# Shaping a minibinder against a helix-turn-helix protein

The target is a helix-turn-helix domain-containing protein, or possibly one domain of it.

Target sequence: MRVANELSDVRFLTVAEVADMMRVSKMTVYRMVHSGDLPAIRFGRSFRVPETAVQAAIETPASQSHVEPHSRSAAPGA

The starting binder has 74 residues: SEKYWKGLLKMIVEWAVEEDDEDFEKLADEFLREEGGDSRKVRRTMRRFIKRQIKKGKLSKSLERSFRRVLKKL

Predicted structure:
């Protein structure tokens, strides 16, 4: 018996769960993880994405379409 | 770039195995459509990555079936 819904604190999502939450294809999620727009953590044999990172990406969807906030110029004058 | 799509493809194949993603064919179709399905190098690389996972022998029946369906299209 799970006596508490502790999953409401910090959750780590599968690719399928991320895609569903963000309403995008799993392909889009893979591209985001691969490019570094979403962090991924390996738990044993599985890969997970922190829910907090997904929420942050949802709050800034415009930055995902064309403009990378800082991926091109990590240093001034680059 | 070749490094970019190879890394992405490797991630997709490996993560599909870890998640037992029975609908891998759909991901492969989308990848080919977006990353250059007309390229012999892209298709050859995908075939190589898929065959490697099948050879390991750790796939569910459903996932292996999905992988083999993709191989037939390449």
């Amino acid at each position: 018996m799970r006596v508490a819904n502790e999953l409401s604190d910090v959750r780590f999502l599968t690719v399928a769960e991320v895609a569903d939450m963000m309403r995008v294809s799993k392909m889009t999620v893979y591209r985001m993880v691969h490019s570094g727009d979403l962090p991924a953590i390996r738990f044993g044999r599985s890969f997970r994405v922190p829910e907090t990172a997904v929420q942050a990406a949802i709050e800034t969807p415009a930055s995902q379409s064309h403009v990378e906030p800082h991926s091109r110029s990590a240093a001034p004058g680059a | 770039s070749e490094k970019y799509w190879k890394g992405l493809l490797k991630m997709i194949v490996e993560w599909a195995v870890e998640e037992d993603d029975e609908d891998f064919e759909k991901l492969a179709d989308e990848f080919l459509r977006e990353e250059g399905g007309d390229s012999r190098k892209v298709r050859r690389t995908m075939r190589r990555f898929i065959k490697r996972q099948i050879k390991k022998g750790k796939l569910s029946k459903s996932l292996e079936r999905s992988f083999r369906r993709v191989l037939k299209k390449l």

The site on the target includes a helical face bearing K26, M27, Y30, R31, V33 and H34. Beside it, a loop carrying R45 leads into a strand formed by S46, F47 and R48. All structures and binding effects here are computed, not measured.

Each step modifies the parent, meaning the best design so far.

## 1. I12V

Binder I12, in the first helix, rests against target M27 and Y30. Does removing a methyl group matter?

Prediction: Affinity is essentially unchanged, and the parent stays. Valine reaches both residues, so the extra methyl seems dispensable.

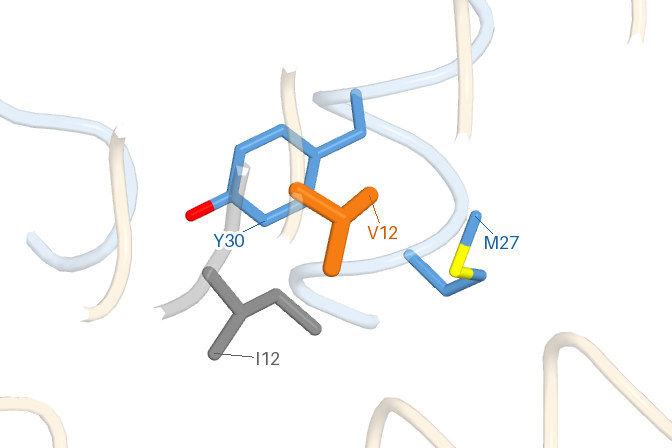
I12V beside target M27 and Y30, with the old side chain gray, the new one orange and target residues blue. These views use one predicted model apiece and draw its polar contacts as dashes; the text counts only contacts that most of the models share.

## 2. M11R

Binder M11 lies against target Y30, V33 and H34. What happens with arginine here?

Prediction: The variant ranks far worse and is dropped. Arginine hydrogen-bonds to target H34 but leaves Y30 and V33. A charged group probably suits this largely nonpolar patch poorly.

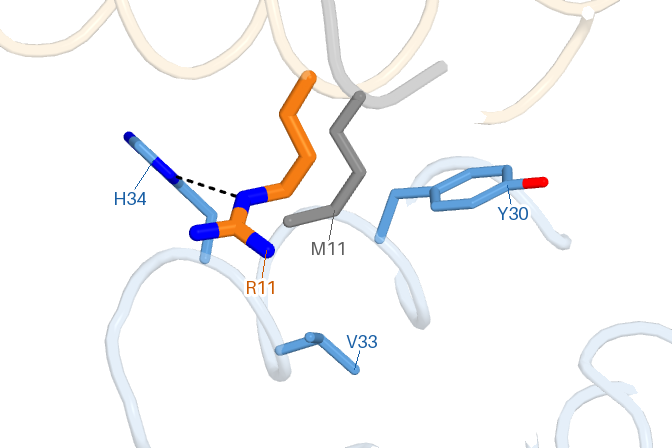
M11R with target Y30, V33 and H34.

## 3. E18Y/E30F

Binder E18 touches target R45, while binder E30, in the second helix, touches target M27. How do two aromatic replacements fare?

Prediction: The pair comes out behind, so both glutamates stay. Y18 shifts to target S46 and R48, hydrogen-bonding to the latter, and F30 still meets target M27. Binder L8 loses its backbone hydrogen bond to target H34, suggesting a disturbed fit, though neither substitution is isolated.

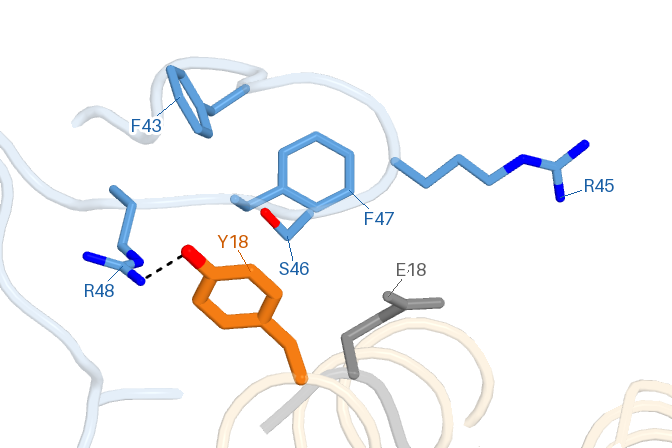
E18Y near target R45, S46 and R48.

## 4. I12V/W15D/D23E

Binder I12 contacts target M27 and Y30, and binder W15 spreads across target V15, Y30, V33, A40 and F47. D23, in a binder loop, has no stable partner. What does changing all three do?

Prediction: Modelled affinity is higher, and this becomes the parent. D15 hydrogen-bonds to target Y30 and the F47 backbone, V12 keeps its contacts, and E23 stays free. Binder M11 now reaches target F47, while binder E14 and E19 bond to target R42 and S46, respectively. Removing tryptophan's bulk may let the helix settle against the strand, but D23E could also contribute.

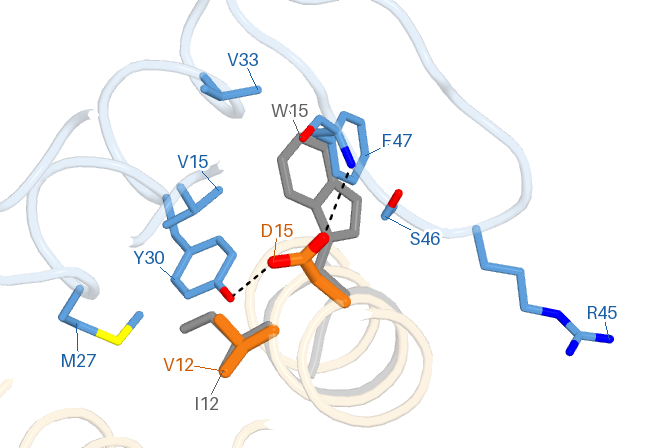
W15D and I12V among target V15, M27, Y30, S46 and F47.

## 5. K10R/E14D

Binder K10 has no lasting target contact, while E14 forms a salt bridge with target R42 and touches R45. Do substitutions that preserve charge make a difference?

Prediction: Together they are expected to boost binding, and both carry forward. D14 keeps the bridge to target R42 but leaves R45, and R10 finds no stable partner. These contacts do not explain the gain.

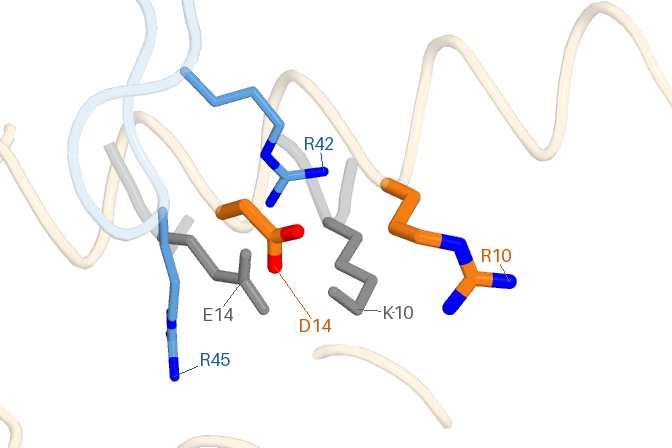
E14D and K10R with target R42 and R45.

## 6. Q53E

Binder Q53, in the third helix, only grazes target R45. What follows from making it an acid?

Prediction: The variant ranks better and becomes the parent. Binder E53 and D14 both now form salt bridges with target R45. Glutamate is about the size of glutamine, so charge attraction is the likely cause.

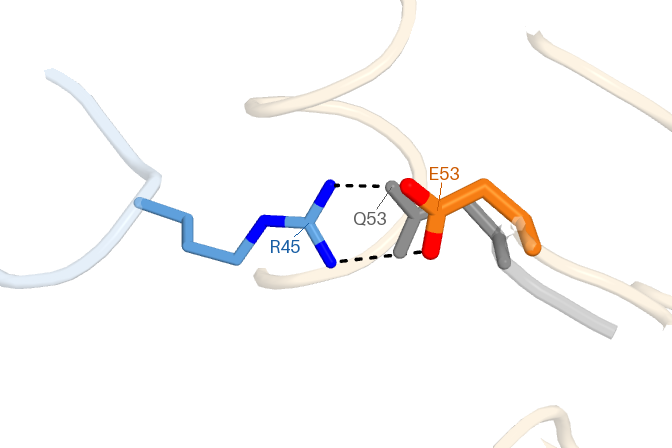
Q53E beside target R45.

## 7. D15Y

Binder D15 hydrogen-bonds to target Y30 and the F47 backbone, and touches S46. How does tyrosine compare?

Prediction: The two come out about level, and D15 stays. Tyrosine touches the same residues plus target V15, bonding to that residue's backbone instead. Added surface contact may offset the lost bonds.

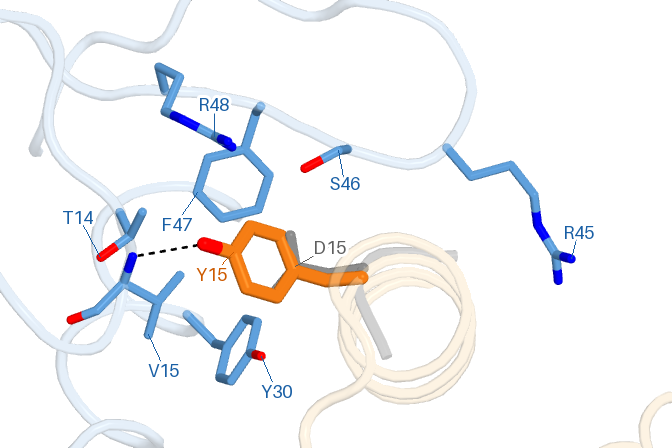
D15Y among target V15, Y30, S46 and F47.

## 8. L8Y

Binder L8 nestles among target Y30, R31 and H34, with a backbone hydrogen bond to H34. What does a larger side chain bring?

Prediction: Computed affinity is much lower, so leucine remains. Tyrosine adds a bond to the target M27 backbone, but binder E34 and E35 lose interactions with target R31, and binder D15 loses packing against target F47. The ring may push neighbouring contacts out of place.

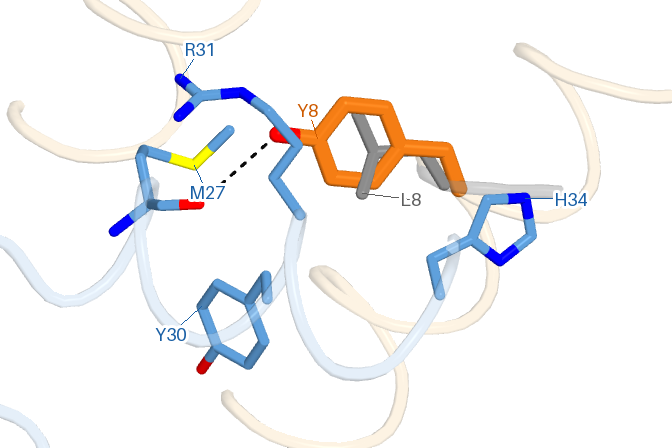
L8Y with target M27, Y30, R31 and H34.

## 9. D14E/D15Y/E53Q

Binder D14 and E53 pair with target R45, while D15 bonds to target Y30 and F47. Where does this combination land?

Prediction: It lands behind the parent and is set aside. Y15 again reaches target V15, but E14 and Q53 have no stable partners. Because D15Y alone is neutral, losing their bridges to target R45 is the likelier cost, despite new ones from binder E18 to target R45 and binder E23 to target K26.

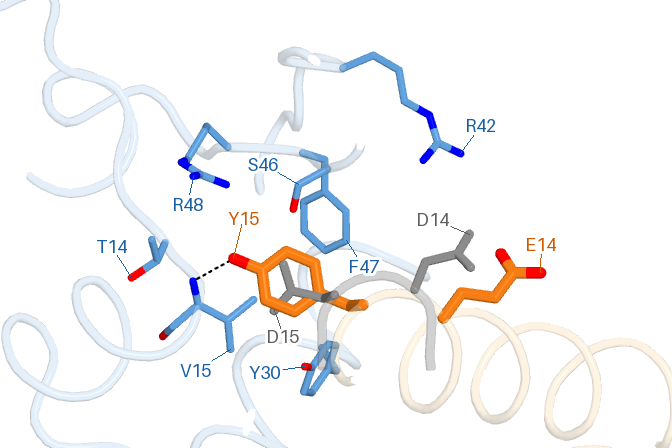
D15Y and D14E near target V15, Y30, R42 and F47.

## 10. E19Y/E34M

Binder E19 hydrogen-bonds to target S46 and pairs with R48, and binder E34 pairs with target R31. What if both lose their charge?

Prediction: The modelled effect is negative, and the parent stands. Y19 touches target T14 and hydrogen-bonds to R48, while M34 lies against target M27 and R31. Both salt bridges disappear, and binder D15 lets go of target F47. Any of these losses could contribute.

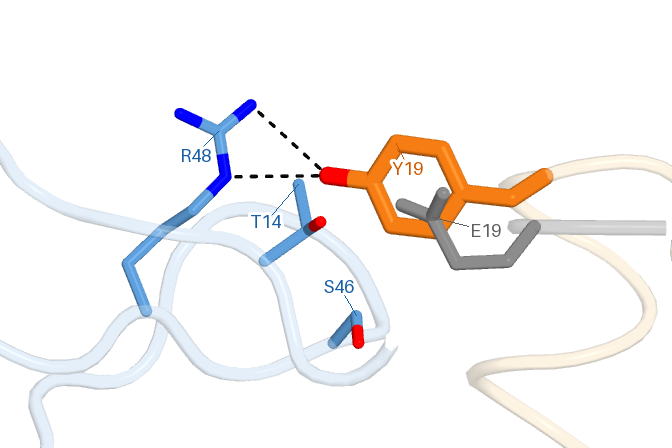
E19Y with target T14, S46 and R48.

## 11. M11L/E18Q/E34G

Binder M11 contacts target Y30, V33, H34 and F47. Binder E18 touches target R45 and S46, and E34 bridges to target R31. What is the net effect of replacing them?

Prediction: The ranking hardly moves, and the parent is kept. L11 retains all its neighbours except target V33, Q18 bonds to the target backbone at F43, R45 and S46, and G34 loses contact. Gains and losses may cancel, or each may be small.

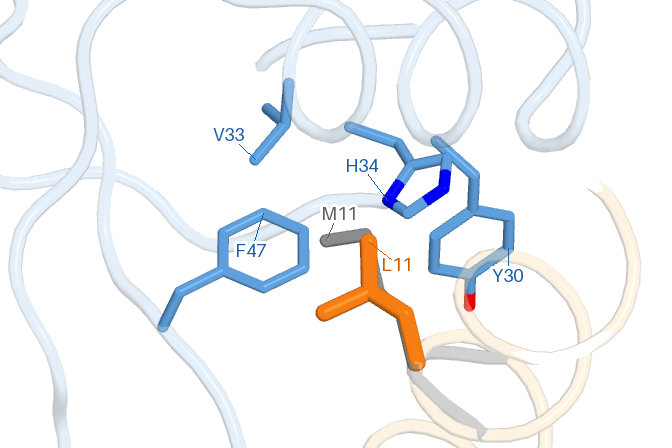
M11L among target Y30, V33, H34 and F47.

## 12. E18K

Binder E18 sits against target R45 and S46. Does reversing its charge matter?

Prediction: Affinity is about the same, so E18 stays. Lysine touches the same residues, suggesting that charge matters little at this position.

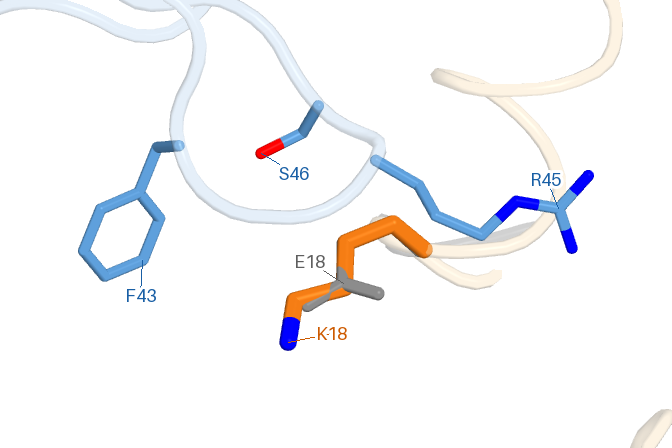
E18K beside target F43, R45 and S46.

## 13. L8I

Binder L8 touches target Y30, R31 and H34. How does its isomer perform?

Prediction: Isoleucine is expected to diminish binding and is not kept. It has the same neighbours, but binder positions 4 and 8 lose their backbone bonds to target H34, and D15 loses target F47. Branching nearer the backbone probably shifts how the helix sits.

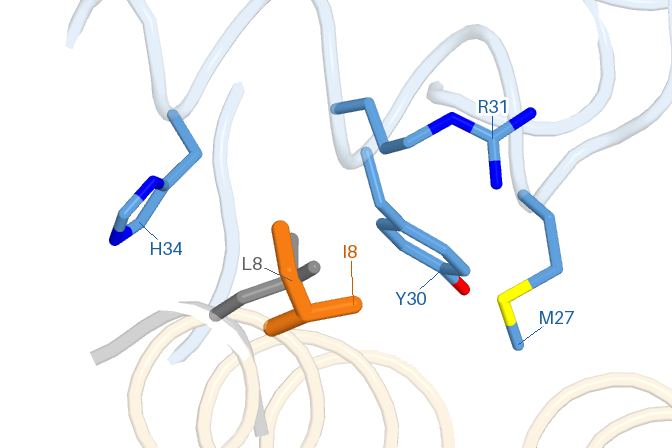
L8I with target M27, Y30, R31 and H34.

## 14. G7L/D15F/L27P

Binder G7 brushes target H34, D15 bonds to target Y30 and F47, and L27 leans on target K26 and Y30. How do three nonpolar replacements fare?

Prediction: They come out far behind and are discarded. L7 gains contact with target H34, F15 touches target V15, Y30 and S46 without hydrogen bonds, and P27 only skims target M27. Proline may disrupt the second helix, although its effect is not isolated.

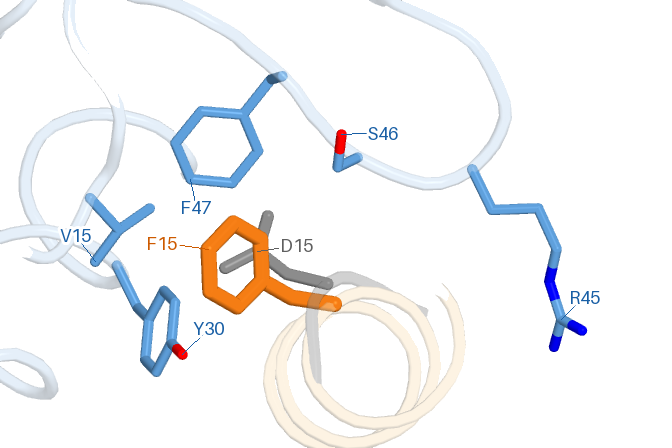
D15F near target V15, Y30, S46 and F47.

## 15. E19F

Binder E19 bonds to target S46 and R48. What does phenylalanine do in its place?

Prediction: Modelled affinity is lower, and glutamate stays. The ring touches target T14, S46 and R48 but forms neither polar bond, and binder D15 loses target F47. As step 10 also suggests, the acid may hold this end of the helix against the strand.

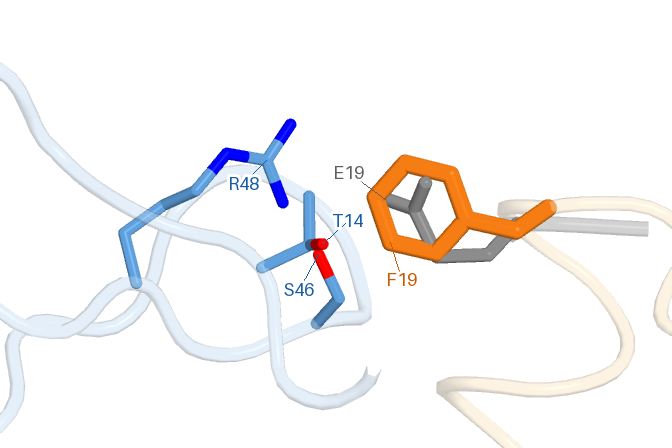
E19F with target T14, S46 and R48.

## 16. L8H/R33Q/E53Q

Binder L8 meets target Y30, R31 and H34. Binder R33 has no lasting partner, and E53 pairs with target R45. Which way does this trio move the design?

Prediction: The computed effect is strongly negative, so none is kept. H8 preserves leucine's contacts, while neither glutamine engages the target. Undoing step 6 probably accounts for some of the loss, and partly burying a polar histidine may add to it.

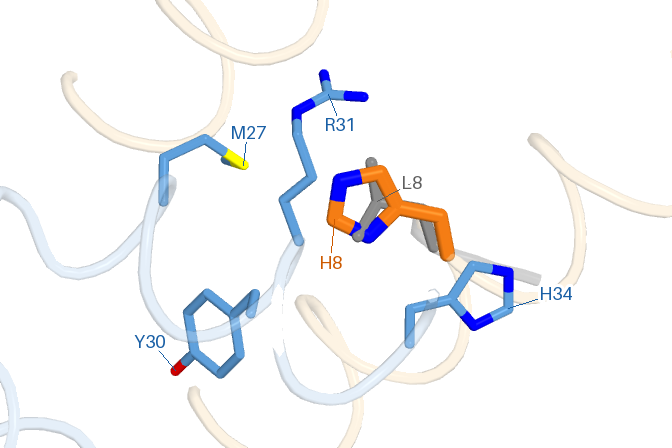
L8H among target M27, Y30, R31 and H34.

## 17. Y4F/L8F/E19K

Binder Y4 and L8 both touch target H34 and make backbone bonds to it, with L8 also meeting target Y30 and R31. Binder E19 engages target S46 and R48. What do two phenylalanines and a lysine produce?

Prediction: The variant ranks far worse, and the parent remains. Its placement on the target is too uncertain to assign contacts. Crowding at binder position 8 and repulsion from target R48 are plausible causes.

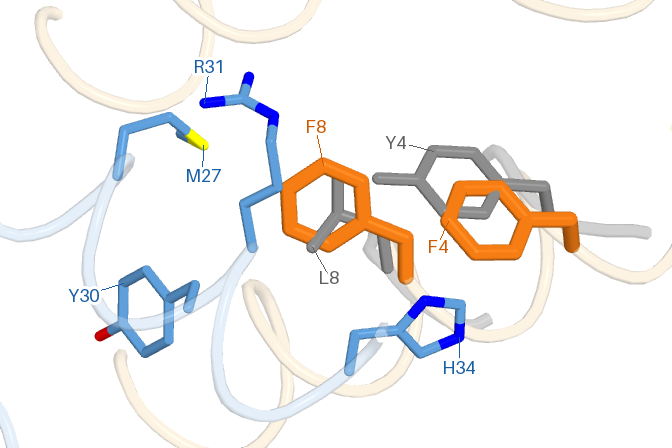
L8F and Y4F with target M27, Y30, R31 and H34.

## What does this target want?

The best design emerges from step 6 and carries K10R/I12V/E14D/W15D/D23E/Q53E. It ranks far better than the start in the prediction, with a confidently modelled interface.

Final sequence: SEKYWKGLLRMVVDDAVEEDDEEFEKLADEFLREEGGDSRKVRRTMRRFIKREIKKGKLSKSLERSFRRVLKKL

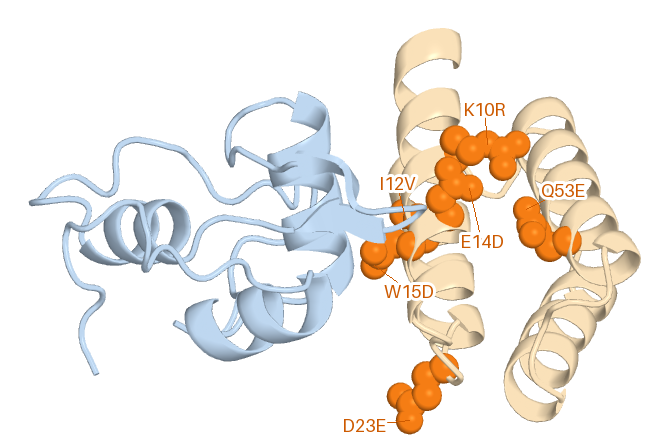
The final complex, with the target pale blue, the binder pale orange and side chains that differ from the start as orange spheres.

Against the target's helical face, the predictions favor well-fitted nonpolar side chains. Binder position 8 prefers leucine, with even isoleucine falling behind. Position 11 suits methionine, or leucine in the combination tried, and position 12 accepts valine or isoleucine.

Along the target's loop and strand, they favor well-placed acids: binder D14 and E53 facing target R45, and binder E19 facing target S46 and R48. Binder position 15 takes aspartate or tyrosine, each able to hydrogen-bond to the target backbone, while position 18 tolerates either charge.

The predictions argue against arginine at binder position 11, rings at 8 or 19, and removing the charge at 53. Proline in the second helix is also suspect, though it appears only alongside other substitutions.